# Side-chain replacements in a minibinder against UPF0235 protein F1189_19000

The target is UPF0235 protein F1189_19000 from Rhodospirillales, or possibly one domain of it: MAEFWRPAAGGVTVAVKVQPKSRRPGLQGRAPSASGERLRIGVSEAAEDGRANRAACATLARALDLPASAVAVVAGATSREKTLHVQGDPDAIGRRLETL

The starting design is a 90-residue minibinder: SEKRERAERIVAQLMEILPQFELSEEERERVRRRIEAYHGDITKEQLAAIVDEELRRRGFTEEEREGVGKVAIRIANDVMRQMREERRRQ

Computed backbone of the complex, before any changes:
Amino acid sequence: MAEFWRPAAGGVTVAVKVQPKSRRPGLQGRAPSASGERLRIGVSEAAEDGRANRAACATLARALDLPASAVAVVAGATSREKTLHVQGDPDAIGRRLETL
Amino acid sequence: SEKRERAERIVAQLMEILPQFELSEEERERVRRRIEAYHGDITKEQLAAIVDEELRRRGFTEEEREGVGKVAIRIANDVMRQMREERRRQ
Repeated sequence: MAEFWRPAAGGVTVAVKVQPKSRRPGLQGRAPSASGERLRIGVSEAAEDGRANRAACATLARALDLPASAVAVVAGATSREKTLHVQGDPDAIGRRLETL
Repeated sequence: SEKRERAERIVAQLMEILPQFELSEEERERVRRRIEAYHGDITKEQLAAIVDEELRRRGFTEEEREGVGKVAIRIANDVMRQMREERRRQ
């Protein structure tokens, strides 16, 4: 199964696709891609100097009721398709991710 | 020793997650060997520095290295917490 998230050490990893300069910032649902299912995240920020990345991490953290510091980019920082790591209890985070 | 067991658990968890960050087997083995060279006497700062250096060799951005560094620190903290809890139960 090509799930958009999976348990990982320290929490979970989440496969995302970030849309910068979105008129509809926020979580935009899951979608298939060539690399598997990804959670789409719109952010109003431009894709420069890490602004879109920080906004995407903050957006996911807010949706999970976690501090922004709990979410970090661990791969794909210069790509729209990224891997984020979410710190915390993988079971609790996974249950919340499944509602998104 | 407790320090040595702690380091072994940290290494095991790092080796599990590093493939998700696209590190090759050779790069992961290099990280493992560098951590193991401390013989359990490794700080969280030294751990993060080893991981950061290997990611830098791979051309990871500063942002990615910072993110992976936070994961490494989280793993170390989780292991220490788990081992403390285990002692309370004994």

The site consists mostly of strands and loops. On one side is the target's Ala8–Ala9–Gly10 loop, with Arg6, Thr13, His85 and Gln87 nearby. On the other are target Val74 through Ala77 and the helix residue Asn53. The binder meets this surface with helix 1, around positions 13 to 21, and helix 4, around positions 63 to 78.

All structures and binding outcomes here come from computational prediction, not measurement.

## Variant 1: R74Y

Binder Arg74, on helix 4, rests against target Gln87. With tyrosine there, the design is a better predicted binder and becomes the running best. The ring keeps the Gln87 contact and adds target Gly10, probably because a flat side chain lies well on the backbone that glycine leaves exposed.

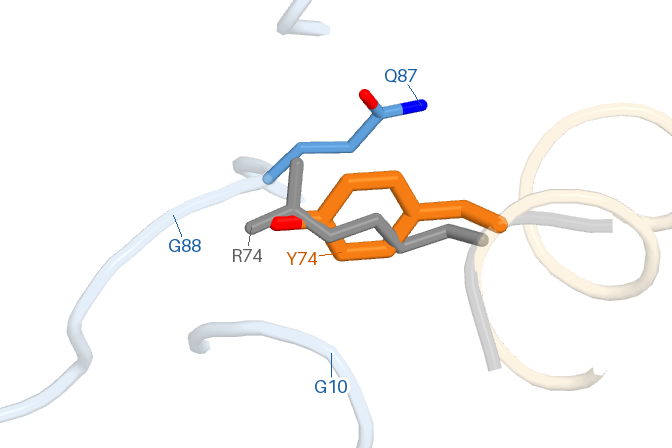
R74Y, with the old side chain in gray, the new one in orange, and target Gly10, Gln87 and Gly88 in blue. Here and below, any dashes link polar atoms that lie close in one sampled model; a bond that most other predictions lack is treated as absent in the text.

## Variant 2: E16A

Binder Glu16 touches target Ala9 and hydrogen-bonds to its backbone, while its own backbone bonds to target Arg6. Trimming it to alanine is predicted to diminish binding sharply. Ala16 only grazes target Arg6, which suggests that the lost hydrogen bonds help hold helix 1 against the loop.

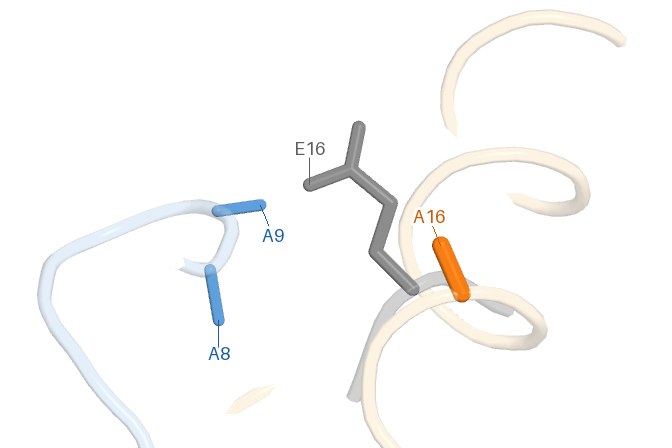
E16A beside target Ala8 and Ala9.

## Variant 3: Q20E

In the running best, binder Gln20 just brushes target Ala75. Glutamate leaves predicted binding essentially unchanged, so glutamine stays. The new side chain makes only a glancing contact with target Thr83, and neither residue seems engaged enough at this stage for the charge to matter.

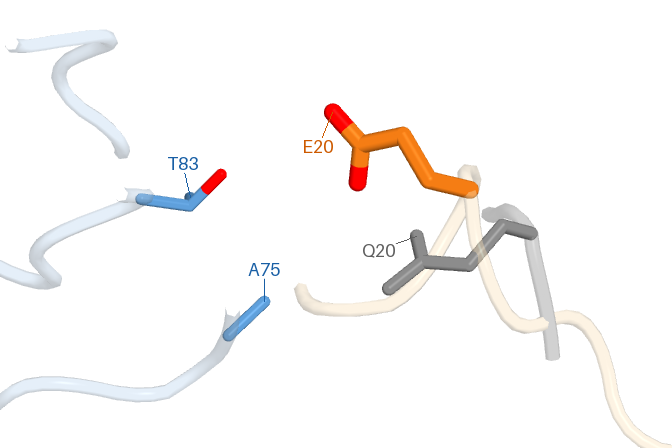
Q20E with target Ala75 and Thr83.

## Variant 4: E16P and Y74F

This pair replaces binder Glu16, bonded to target Arg6 and Ala9, and binder Tyr74, which lies against target Gly10 and Gln87. The result is a much poorer predicted binder. Phe74 keeps both ring contacts, whereas Pro16 has no lasting partner. Proline cannot donate a hydrogen bond and may strain the helix, making it the likelier cause, though neither replacement is tested alone.

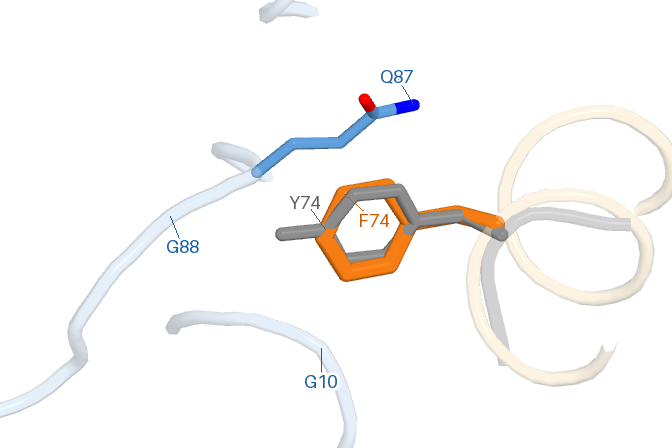
Y74F near target Gly10, Gln87 and Gly88.

## Variant 5: E16D and E63Q

Binder Glu16, the partner of target Arg6 and Ala9, is shortened, and binder Glu63, which bonds to target Asn53 and touches Ala77, loses its charge. This variant is expected to be a stronger binder, and both replacements carry forward.

Asp16 retains the hydrogen bonds, adds a salt bridge to target Arg6 and touches target Ala8. Gln63 keeps both earlier partners. The salt bridge may contribute, but the credit cannot be divided between the two changes.

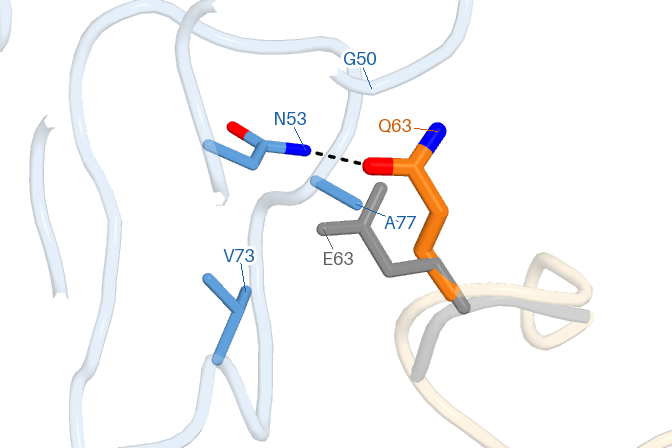
E63Q among target Gly50, Asn53, Val73 and Ala77.

## Variant 6: F21I

Binder Phe21 touches target Val74 in the starting design but has no consistent contact in the running best. Isoleucine is predicted to boost binding and is kept. It also lacks a steady partner in this model, so the contacts do not explain the gain.

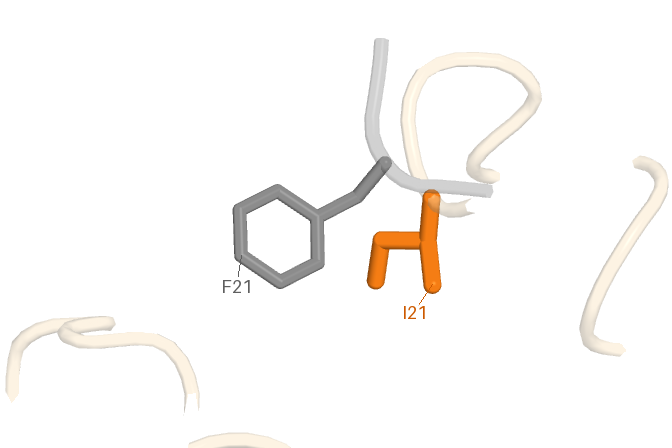
F21I, with no target residue near enough to be drawn.

## Variant 7: E64K

Binder Glu64 lies against target Ala75 and Ala77 and hydrogen-bonds to the backbone of Gly76 and Ala77. Reversing its charge gives a far poorer predicted binder, which cannot be placed reliably on the target. A carboxylate can accept hydrogen bonds from backbone NH groups and lysine cannot, so an anchor is probably lost.

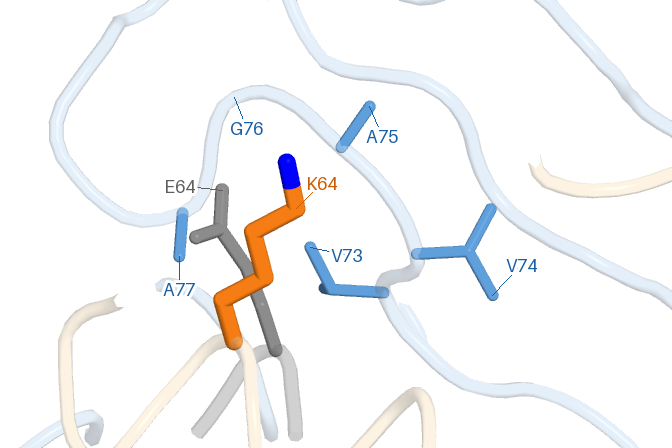
E64K alongside target Val73 through Ala77.

## Variant 8: P19E and D78R

Binder Pro19 only skims target Arg6, and binder Asp78 has no regular contact. With both replaced, the design is expected to be a much stronger binder, and it becomes the running best.

The new residues do little directly: Glu19 has no stable partner and Arg78 grazes target Gly10. However, binder Gln20 now leans on target Arg6 and hydrogen-bonds to Thr13 and the Pro7 backbone, while binder Asp16 loses its bonds to Arg6. Removing proline may let helix 1 settle differently, although Arg78 could also contribute.

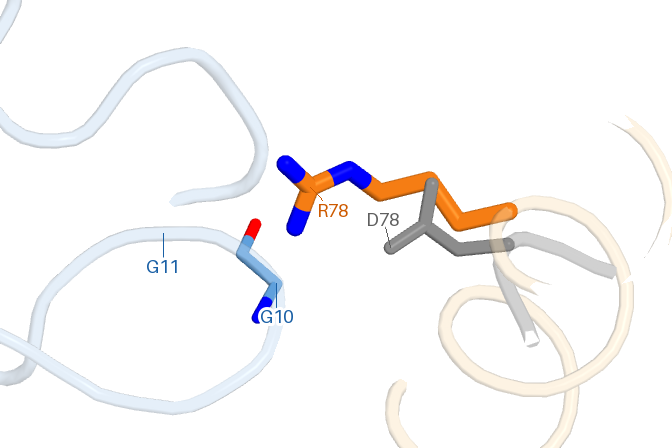
D78R next to target Gly10 and Gly11.

## Variant 9: I21F

Binder Ile21 now sits against target Val74 and Ala75. Restoring phenylalanine is predicted to diminish binding greatly. The ring reaches only Val74, and binder Ile17 shifts from target Ala9 to Ala8. As variant 6 also suggests, isoleucine may fit this position better than a bulky ring.

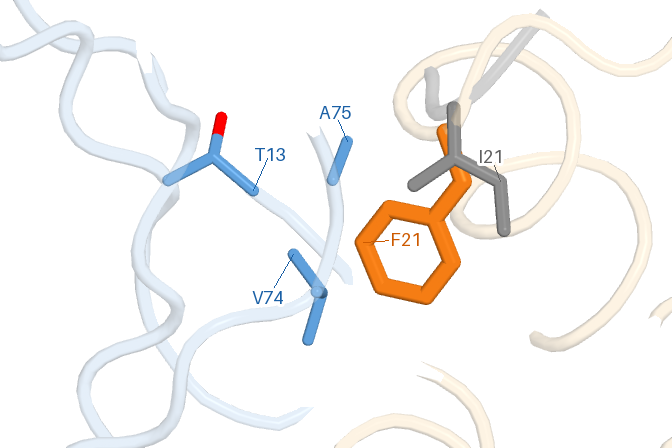
I21F with target Thr13, Val74 and Ala75.

## Variant 10: I17Q

Binder Ile17 makes a nonpolar contact with target Ala9. The glutamine variant is expected to be a far weaker binder, and its position on the target is uncertain. A likely reason is that an amide is costly to shield from water and a poor match for alanine's methyl group.

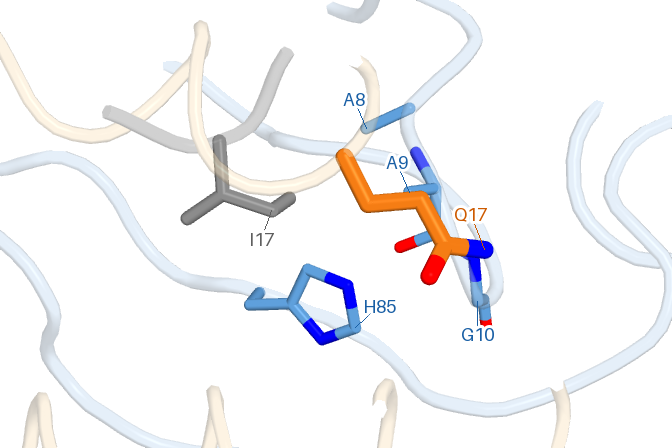
I17Q, overlaid on the earlier design's pose, with target Ala8, Ala9, Gly10 and His85.

## Variant 11: Q20L and I75W

Binder Gln20 engages target Arg6, Pro7 and Thr13, while binder Ile75 touches target Ala9. Replacing both makes a much poorer predicted binder. Leu20 trades the glutamine's contacts for one with target Thr83, Trp75 covers target Ala9 and Gly10, and binder Asp16 loses its bond to Ala9. New hydrogen bonds from binder Gln13 and Tyr74 to the loop apparently do not compensate. Either lost polarity or added bulk could be responsible.

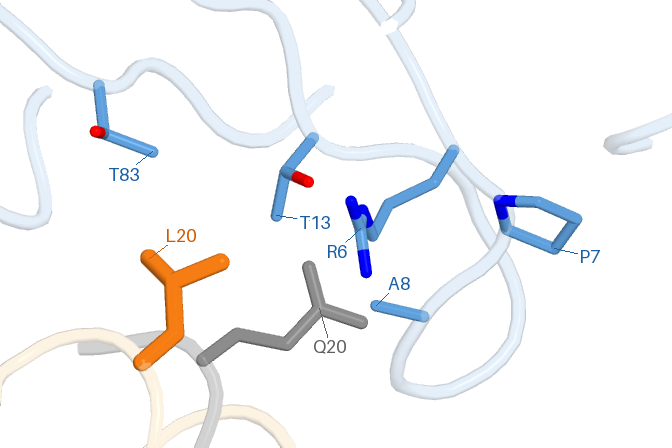
Q20L among target Arg6, Pro7, Ala8, Thr13 and Thr83.

## Variant 12: I21V and V71Y

Binder Ile21 contacts target Val74 and Ala75, and binder Val71 rests on target His85. Together, these replacements are predicted to diminish binding substantially. Yet Val21 keeps both partners, and Tyr71 keeps His85 while touching target Ala9 and bonding to its backbone. Binder Ile17 does lose Ala9, so the tyrosine may crowd it out, but the contacts give no firm explanation.

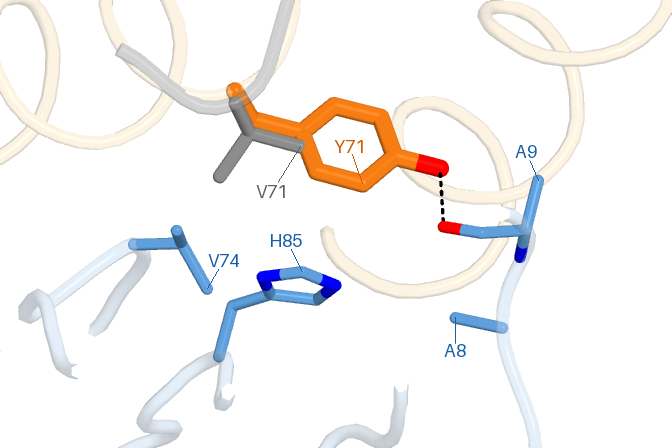
V71Y with target Ala8, Ala9, Val74 and His85.

## Variant 13: I21W and G67R

Binder Ile21 lies on target Val74 and Ala75, and binder Gly67 lightly touches target Ala72, Val73 and Val74. Enlarging both yields a far poorer predicted binder with no dependable bound arrangement. Arginine may not fit where helix 4 passes the strand, and tryptophan may share phenylalanine's difficulty at position 21. Either could be enough.

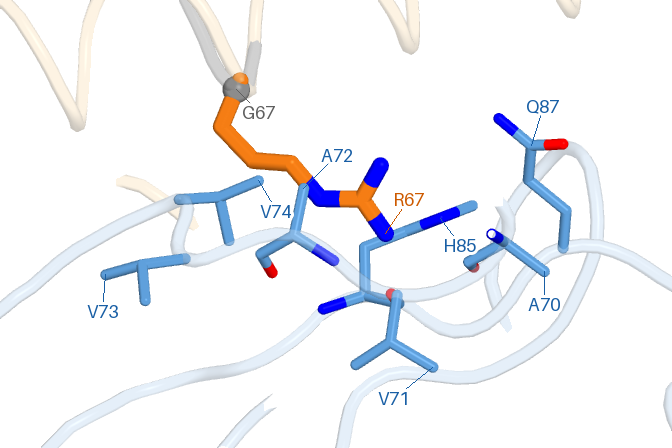
G67R, overlaid on the earlier design's pose, with target Ala70 through Val74, His85 and Gln87.

## Variant 14: K70L and Y74I

Binder Lys70 hydrogen-bonds to the backbone of target Ser69, and binder Tyr74 covers target Gly10 and Gln87. This variant is expected to be a much weaker binder. Leu70 finds no steady contact, and Ile74 retains only Gln87. Losing Gly10 undoes the contact gained in variant 1, though the missing lysine bond may matter just as much.

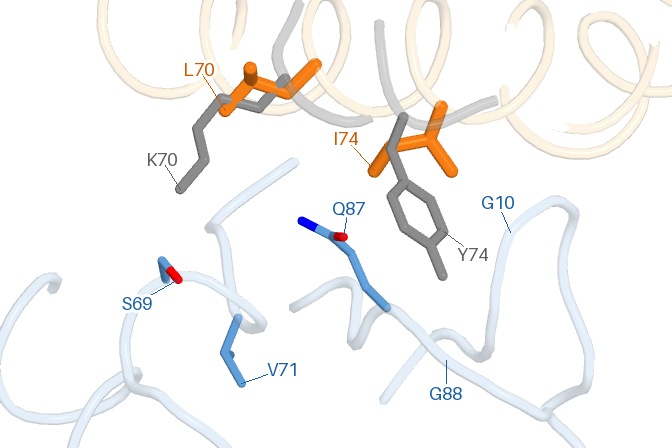
Y74I and K70L with target Gly10, Ser69, Val71, Gln87 and Gly88.

## Variant 15: D16L

Binder Asp16 hydrogen-bonds to the backbone of target Ala9. Leucine, similar in shape but nonpolar, is predicted to diminish binding severely. It makes no lasting contact, binder Gln13 and Ile17 let go of target Ala9, and binder Gln20 loses its bond to target Thr13. Alongside E16A, this suggests that an acid here helps position its neighbors on helix 1.

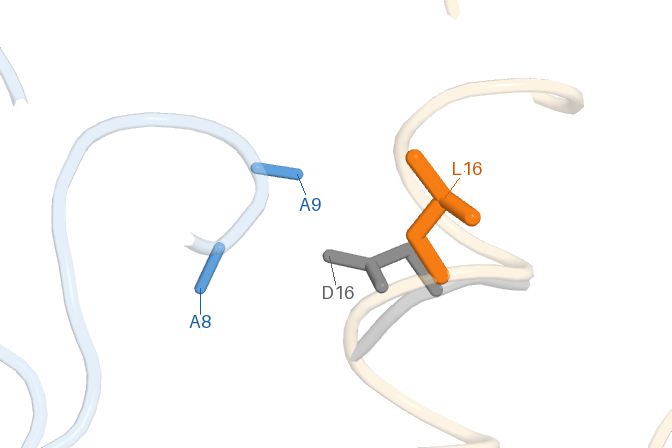
D16L beside target Ala8 and Ala9.

## Variant 16: Q20T and R78Y

Binder Gln20 touches target Arg6 and bonds to Pro7 and Thr13, while binder Arg78 skims target Gly10. The double replacement is a poorer predicted binder. Thr20 bonds to Arg6 and touches both it and Thr13, but lacks glutamine's original hydrogen bonds. Tyr78 has no consistent partner. Threonine may be too short, although an effect from position 78 cannot be excluded.

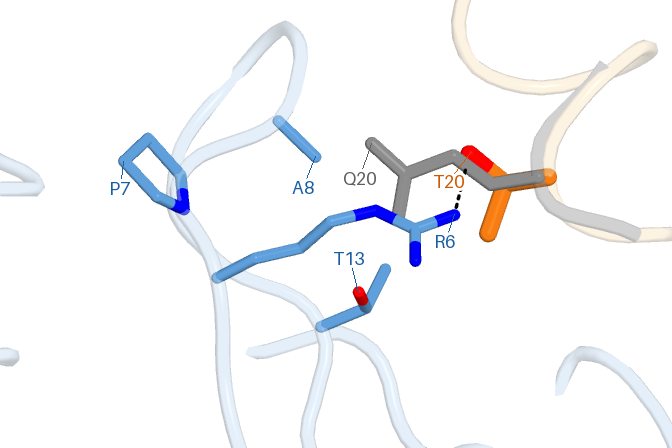
Q20T near target Arg6, Pro7, Ala8 and Thr13.

## Variant 17: V68D

Binder Val68 makes a hydrophobic contact with target Val74. With aspartate in its place, the design is expected to be a far weaker binder. No trustworthy complex emerges, plausibly because a charge is pressed against a nonpolar side chain that cannot replace the water around it.

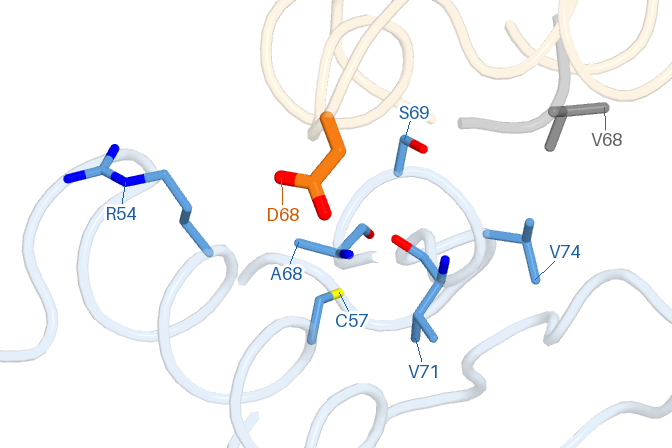
V68D, overlaid on the earlier design's pose, with target Arg54, Cys57, Ala68, Ser69, Val71 and Val74.

## Variant 18: E64S

Binder Glu64 lies along target Val74, Ala75 and Ala77 and bonds to the Gly76 and Ala77 backbone. Serine makes this a much poorer predicted binder, without a reliable placement. Since a small neutral residue fares badly as well as lysine, the loop probably needs glutamate's reach and hydrogen-bond acceptors.

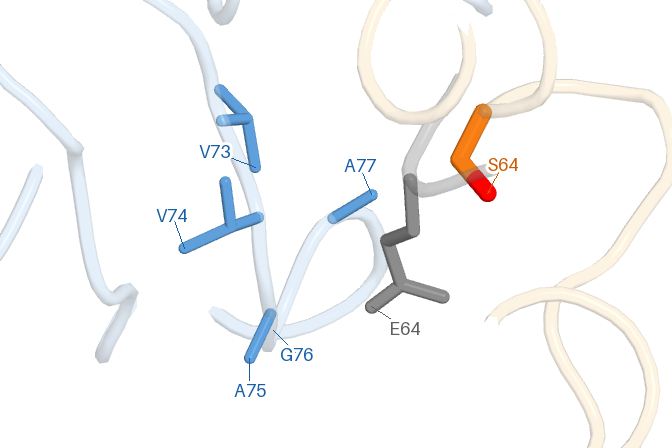
E64S, overlaid on the earlier design's pose, with target Val73 through Ala77.

## The overall best: E16D, P19E, F21I, E63Q, R74Y and D78R

Variant 8 is the overall best. It is a far better predicted binder than the starting design, and its interface is modelled with confidence.

Its sequence is: SEKRERAERIVAQLMDILEQIELSEEERERVRRRIEAYHGDITKEQLAAIVDEELRRRGFTEQEREGVGKVAIYIANRVMRQMREERRRQ

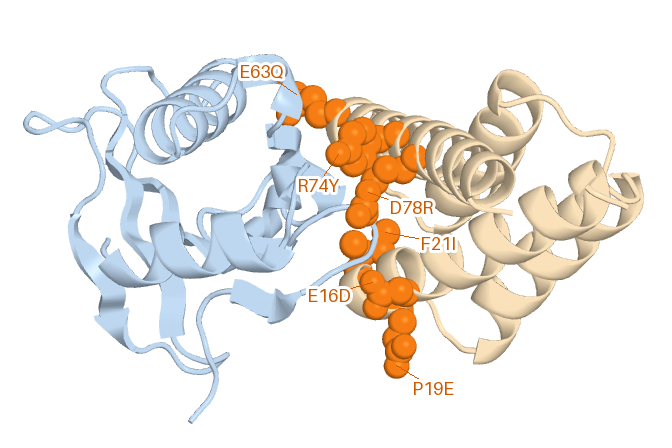
The whole final complex, with the target in pale blue, the binder in pale orange, and side chains that differ from the start as orange spheres.

## What this target wants from a binder

The predictions favor acidic side chains that hydrogen-bond to the backbone of two target loops: binder Asp16 to target Ala9, and binder Glu64 to target Gly76 and Ala77. Between them, they favor branched nonpolar residues, with binder Ile17 on target Ala9 and binder Ile21 and Val68 on target Val74. Binder Val71 and Ile75 add packing on target His85 and Ala9, though neither is varied alone.

Around this core, the favored design lays binder Tyr74 across target Gly10 and Gln87 and bonds binder Gln20 to target Pro7 and Thr13. Binder Gln63 and Lys70 supply hydrogen bonds to target Asn53 and Ser69. Binder Glu19 and Arg78 are favored as a pair despite hardly touching the target, so positions beside the interface deserve attention too.

On the binder, the predictions argue against removing the acids at 16 and 64, putting polar or charged groups at 17 and 68, and placing an aromatic ring at 21. Extra bulk at 67, 71 and 75 also looks risky, though that evidence comes only from paired replacements.